Designing a minibinder against cytochrome C

Our target is cytochrome C from Betaproteobacteria, with this sequence: MRSLRVMWACCAALWLPSVAFADAQAGATKAAVCSACHGLTGNSTTGEYPSLAGQTARYLYLQLRDFKAGRRSDPRMSPMAANLSPDDMHDLADYFASQKLVATDFKADAVKVDAGRKKSEELLCTMCHLGGFTGQNEMPRVAGQQYTYIVKQLQDFRAKNRTNDAGNMTSVTKTLTDADIENLANYIANLQ

We start from this 81-residue minibinder: MSSPEVSTPAARRAAQRDADQLLRDIAANPRITRARAFRIALDLLHRAPLSLKDKNALADQYRQRLNRLMDQRPADPDDDQ

A model of the two together, with the target as the first chain:
Amino acid sequence: MRSLRVMWACCAALWLPSVAFADAQAGATKAAVCSACHGLTGNSTTGEYPSLAGQTARYLYLQLRDFKAGRRSDPRMSPMAANLSPDDMHDLADYFASQKLVATDFKADAVKVDAGRKKSEELLCTMCHLGGFTGQNEMPRVAGQQYTYIVKQLQDFRAKNRTNDAGNMTSVTKTLTDADIENLANYIANLQ
Amino acid sequence: MSSPEVSTPAARRAAQRDADQLLRDIAANPRITRARAFRIALDLLHRAPLSLKDKNALADQYRQRLNRLMDQRPADPDDDQ
């Protein structure tokens, strides 16, 4: 019987490829409105706006959802997320996750970098963020992130101005001094 | 409690048994999230009487085991909303 084997193969082929690749390209179109702050490819050029390029898609989706729901608040991002649909959030997350992070021009202080590395080992940061701080699943890439953004996030977790972390980052940052934060940010921003 | 500079072999074996037991406890609770499981594991690692080097090595091992466990669970549709 000629038709049965051919029909099964055709149905399987048609079903798989088109769903998998549409989200990142649909995200590229939607990302244009984000580019004024985050850069066209998610490579920010100013410290107050994080780079999104190479971030985990899961983390990006959850942050957009949390901004929309008010679980995370920022005067710029909260209104930007307010009208995003779940499909918009997935498409944007897939687009920026697929982009390549470019090194910033941050000039790290070598003494602070060494102190930050030692502090990160004491805190066991790589358990969640991986070696190289590349991130995984819900735990973000922070390697090569904007220095000022890292400082602000660590301060906001410590102060409980940001709490969308399932208790992880708020617990880790609870005992950090301002010098610890500066040293960690010097170290992490200087990673590739 | 400050970390010792060198871990004893007995402390390493005990920490390994505690890690194995915690993994079994997490596996027995199908509603625990990945983020919560990592928080519990991190708290256990901080309390262990191990050197920082041994804590970081055990953390790397535990991370891989936790991820394998969590990756085996069915995807929650609400996590994708």

Every structure and binding effect here is computed, not measured.

We first evaluate the binder substitution Phe38Asn, and the predicted call is neutral. On the binder's second helix, Phe38 rests against the target's Met127, Cys128 and Met139. The smaller, polar asparagine keeps Met127 and Cys128 but lets go of Met139, while the binder's Ala41 replaces its Leu45 against Met127. Apparently the interface can manage without the ring. The starting design remains our best so far, the incumbent.

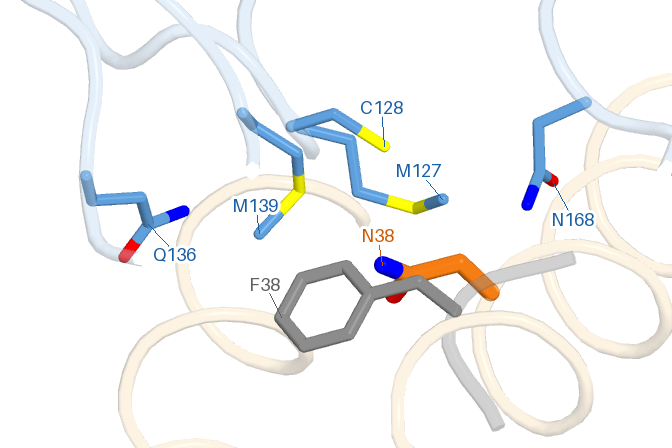
Phe38Asn is shown with the old side chain gray, the new one orange, and target residues, including Met127, Cys128 and Met139, blue. Throughout, dashed lines are the polar contacts of just the one model drawn; the text follows the consensus of the predictions, so the two can differ.

Once Lys55Ala is made, the binder is expected to grip the target more loosely than the incumbent does. Lys55, on the third helix, only grazes the target's Leu124, and so does alanine, so the contacts don't explain the loss. The lysine's positive charge may suit the target's Glu121 and Glu122, but that is conjecture. We keep the lysine.

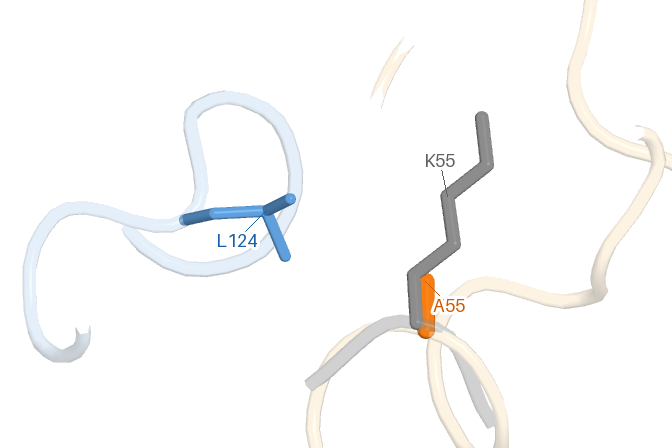
Lys55Ala is shown with the target's Leu124.

Next the binder is altered by Phe38His, and its predicted grip is greatly loosened. Histidine still meets the target's Cys128 and Met139 but loses Met127, while the binder's Asn56 settles against the target's Glu121. A polar ring may sit poorly among these sulfur-bearing side chains. Yet asparagine is polar too and is tolerated, so polarity alone cannot be the reason. Phe38 stays.

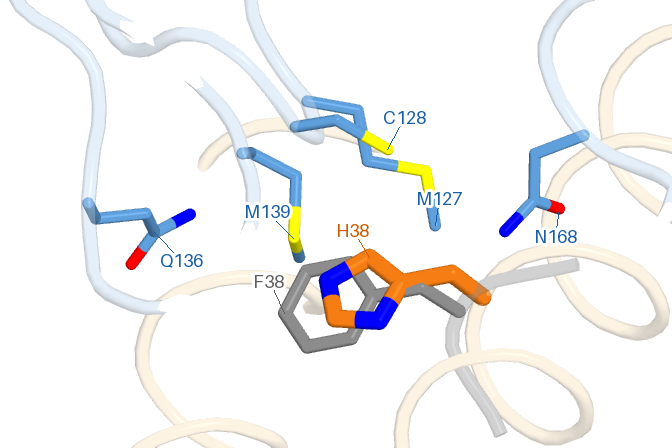
Phe38His is shown with target residues including Met127, Cys128 and Met139.

For Asn67Ile, the computed effect on binding is essentially null. This third-helix position trades a hydrogen bond to the target's Gln136 for nonpolar contact with its Leu130. Elsewhere, the binder's Arg34 and Phe38 pick up Gln136, Arg34 also reaches the target's Met139, and the binder's Ala59 leaves Met127. Gains and losses plausibly cancel, and the incumbent stands.

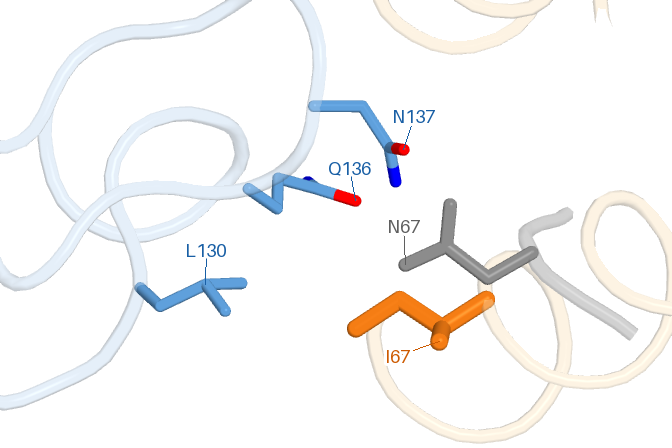
Asn67Ile is shown with the target's Leu130, Gln136 and Asn137.

We evaluate Ala75Phe, and the predicted call is favorable. Ala75 sits in a loop near the binder's end and has no lasting contact with the target. Phenylalanine reaches the target's Arg58, whose long chain and flat, charged tip make a good partner for an aromatic ring. The binder's Leu52 also gains the target's Glu121, although Asn56 loses its hydrogen bond to that residue's backbone and the binder's Asp79 loses its salt bridge to Arg58. The new packing seems to outweigh those polar losses. This design becomes the incumbent.

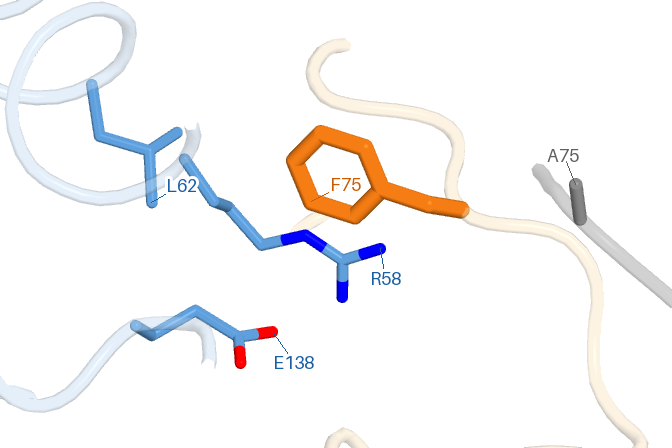
Ala75Phe is shown with the target's Arg58, Leu62 and Glu138.

With His46Leu in place, the binder is predicted to hold on about as tightly as the incumbent. On the second helix, either side chain lies against the target's Leu123 and Leu124, a nonpolar surface that should suit leucine. The binder's Asn56 regains its bond to the Glu121 backbone and touches Leu124, but its Leu45 leaves Leu124 and its Tyr62 leaves Met127. It looks like an even exchange, and we keep His46.

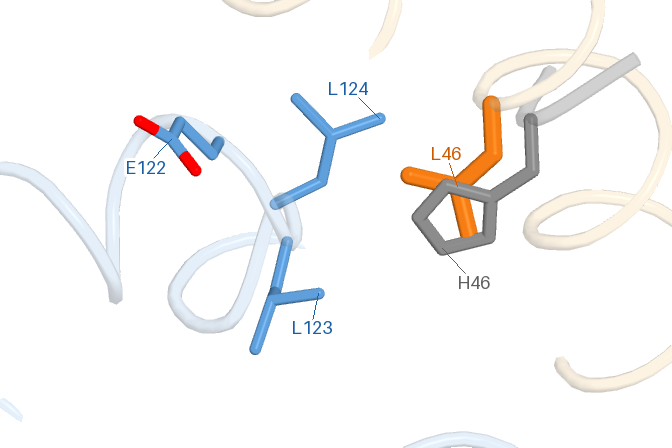
His46Leu is shown with the target's Glu122, Leu123 and Leu124.

Now we alter the binder by Val6Thr, and its modelled grip stays much as it was. Threonine is about the size of valine and adds a hydroxyl, but in this early loop neither residue steadily touches the target. The substitution is not carried forward.

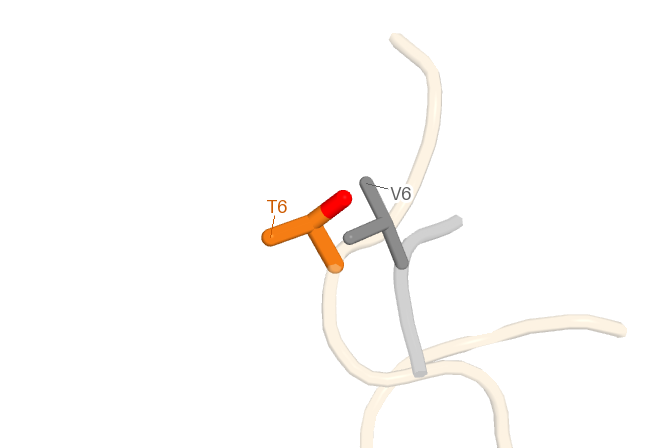
Val6Thr is shown, with no target residue close enough to draw.

For Asn56His, the predicted effect on binding is favorable. In the incumbent, this third-helix asparagine only brushes the target's Glu121 and Leu124. Histidine sits against both and hydrogen-bonds to the Glu121 backbone, though the binder's His46 loses its packing with the target's Leu123. The likely advantage is that the larger ring spans the gap, offering a packing surface and a hydrogen-bond donor together. The new incumbent carries His56 along with Phe75.

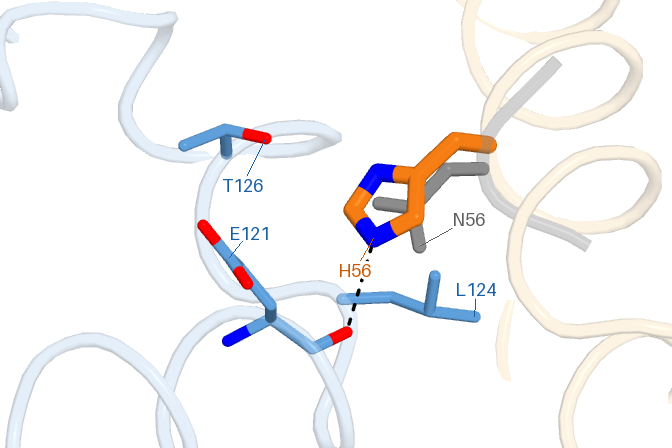
Asn56His is shown with the target's Glu121, Leu124 and Thr126.

When we assess Ala35Leu, the computed verdict is favorable. Ala35, on the second helix, makes a backbone hydrogen bond to the target's Asn168. Leucine preserves that bond and extends to the target's Glu138, Met139 and Ala166. It probably fills space that a methyl group leaves empty, burying nonpolar surface without costing a contact elsewhere. Leu35 joins His56 and Phe75 in the incumbent.

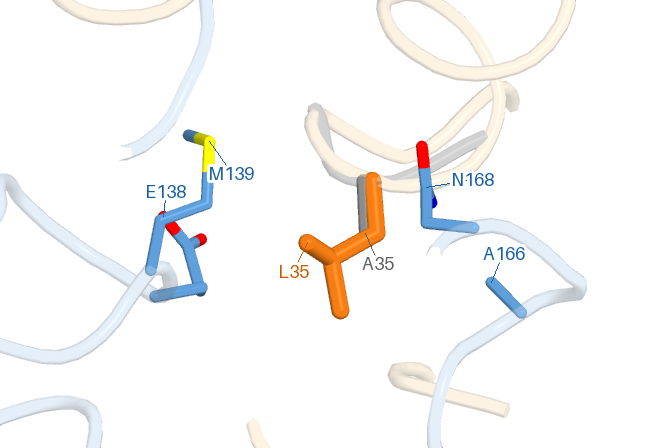
Ala35Leu is shown with the target's Glu138, Met139, Ala166 and Asn168.

Once Phe38Met is made, the binder is expected to grip about as tightly as the incumbent. Methionine keeps the target's Cys128 and Met139 and gives up Met127. Notice that histidine does just the same, so losing Met127 cannot by itself explain that design's large drop. Perhaps a flexible, nonpolar chain adapts where a rigid, polar ring cannot. We retain Phe38.

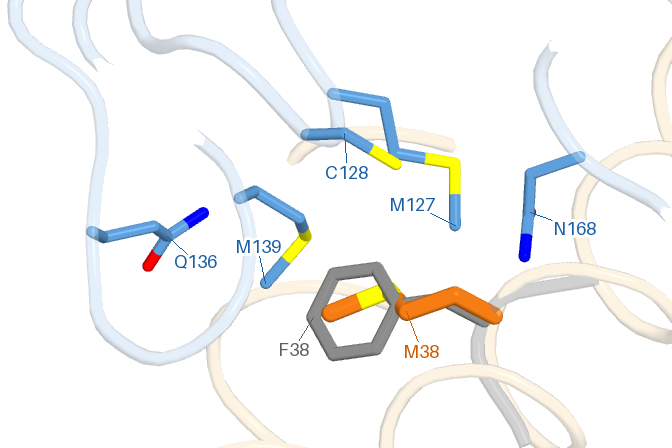
Phe38Met is shown with target residues including Met127, Cys128 and Met139.

The binder is then altered by Ala37Gly, which leaves its predicted grip about the same. Neither residue has a stable contact with the target. Glycine tends to destabilize helices, but no clear cost appears at this spot on the second helix. The incumbent is unchanged.

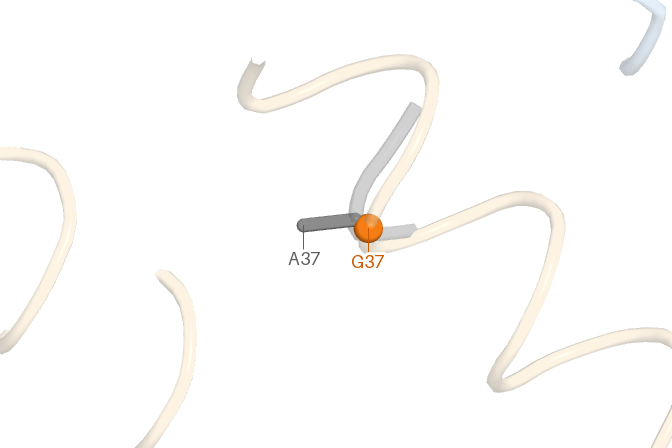
Ala37Gly is shown, with no target residue near enough to include.

For Asn29Asp, the modelled effect on binding is negligible. The substitution puts a negative charge in a binder loop that engages the target neither before nor after, so the charge presumably has little to act on. Asn29 stays.

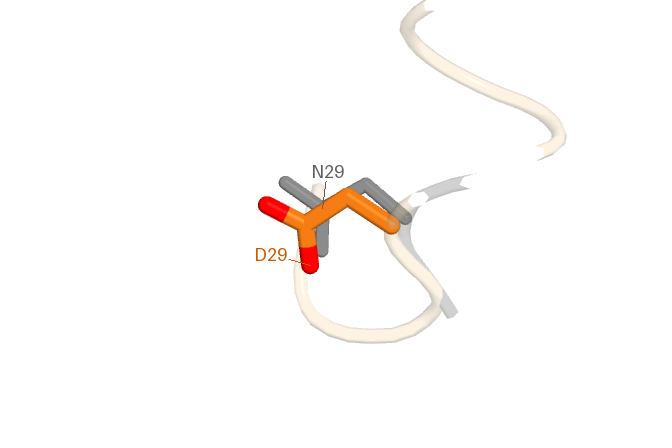
Asn29Asp is shown, with no target residue within drawing range.

We evaluate Asp43Glu, and the prediction comes back neutral. This second-helix side chain grows by one methylene and keeps its charge, but still finds no steady partner on the target. We keep the aspartate.

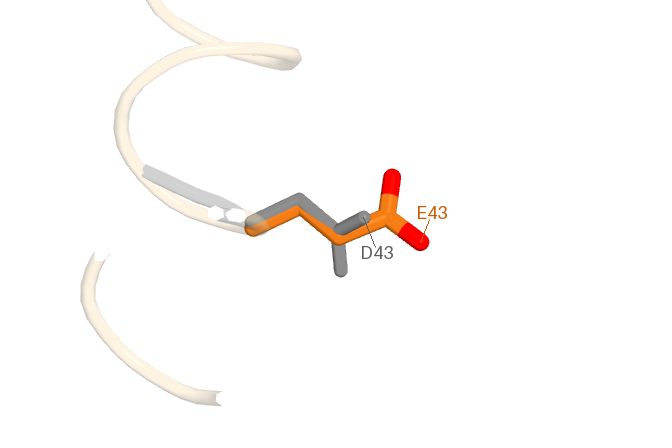
Asp43Glu is shown, with the target's residues too distant to draw.

With Arg39Lys made, the binder is predicted to hold the target about as firmly as the incumbent does. From the second helix, Arg39 lies along the target's Gly167 and Asn168, bonding to the Gly167 backbone and, through its own backbone, to Asn168. Lysine keeps everything except the bond to Gly167, which suggests that this bond adds little. Arg39 remains.

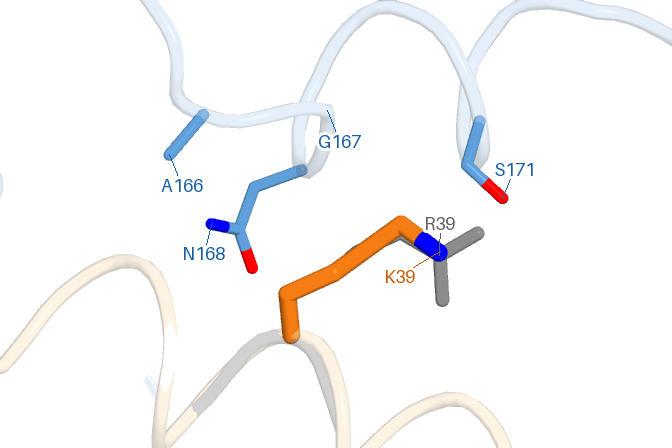
Arg39Lys is shown with the target's Ala166, Gly167, Asn168 and Ser171.

We alter the binder by Leu45Phe, and its computed grip is roughly unchanged. Leu45, on the second helix, touches the target's Leu124 and Met127, whereas phenylalanine touches only Met127. Within the binder, Leu42 switches from Leu124 to Met127, His46 regains packing with the target's Leu123, Arg34 loses Met139 and Tyr62 loses Met127. The extra bulk seems to redistribute packing without improving it, so Leu45 stays.

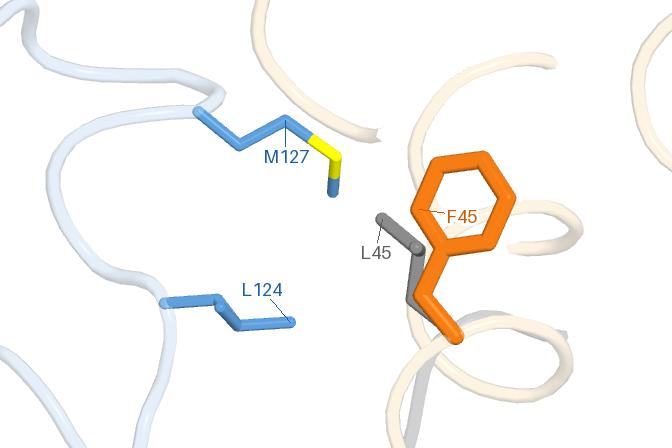
Leu45Phe is shown with the target's Leu124 and Met127.

For Arg63Glu, the predicted effect on binding is close to null. The charge is reversed, yet both side chains lean from the third helix onto the target's Leu130, probably through their hydrocarbon portions. The binder's Leu42 gains Met127 as its Tyr62 loses it, and its Arg39 drops the bond to Gly167. The incumbent stands.

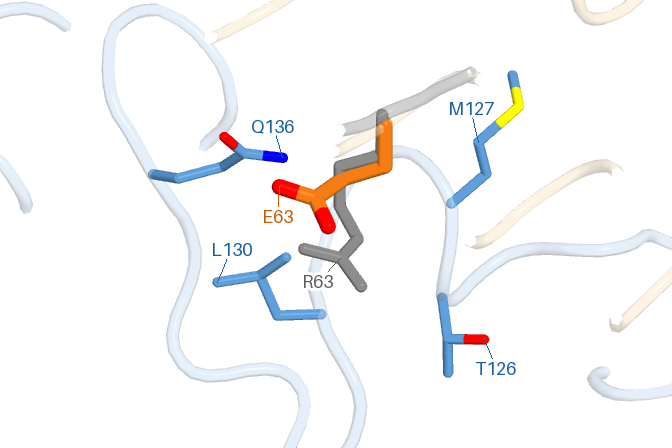
Arg63Glu is shown with the target's Thr126, Met127, Leu130 and Gln136.

The best design overall therefore carries Ala35Leu, Asn56His and Ala75Phe. It is predicted to bind far better than the starting design, and its interface is modelled with confidence. Here is its sequence: MSSPEVSTPAARRAAQRDADQLLRDIAANPRITRLRAFRIALDLLHRAPLSLKDKHALADQYRQRLNRLMDQRPFDPDDDQ

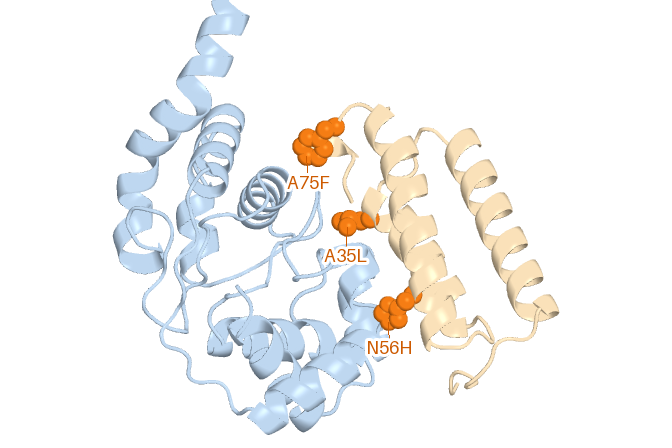
The whole final complex shows the target in pale blue and the binder in pale orange, with binder side chains Leu35, His56 and Phe75 as orange spheres.

So what does this target want? The predictions favor two helices that cover its nonpolar patch around Leu124, Met127, Cys128 and Met139 with largely hydrophobic side chains, here the binder's Phe38, Leu42, Leu45, Ala59 and Tyr62. Polar links accompany them, from binder Arg34 to target Glu138, binder Arg39 to target Asn168, and binder Asn67 to target Gln136.

The predicted gains come from larger side chains where the binder makes little contact: a leucine-sized hydrophobe at position 35 against the target's Met139 and Ala166, a hydrogen-bonding ring at 56 against its Glu121 and Leu124, and an aromatic at 75 against its Arg58 and, in the final design, Leu62. Binder positions 39, 45, 46, 63 and 67 tolerate the alternatives tried without benefit, as do the positions that stay out of contact. Finally, the predictions favor keeping lysine at 55 over trimming it to alanine, and above all avoiding histidine at 38, where phenylalanine, methionine and asparagine all serve.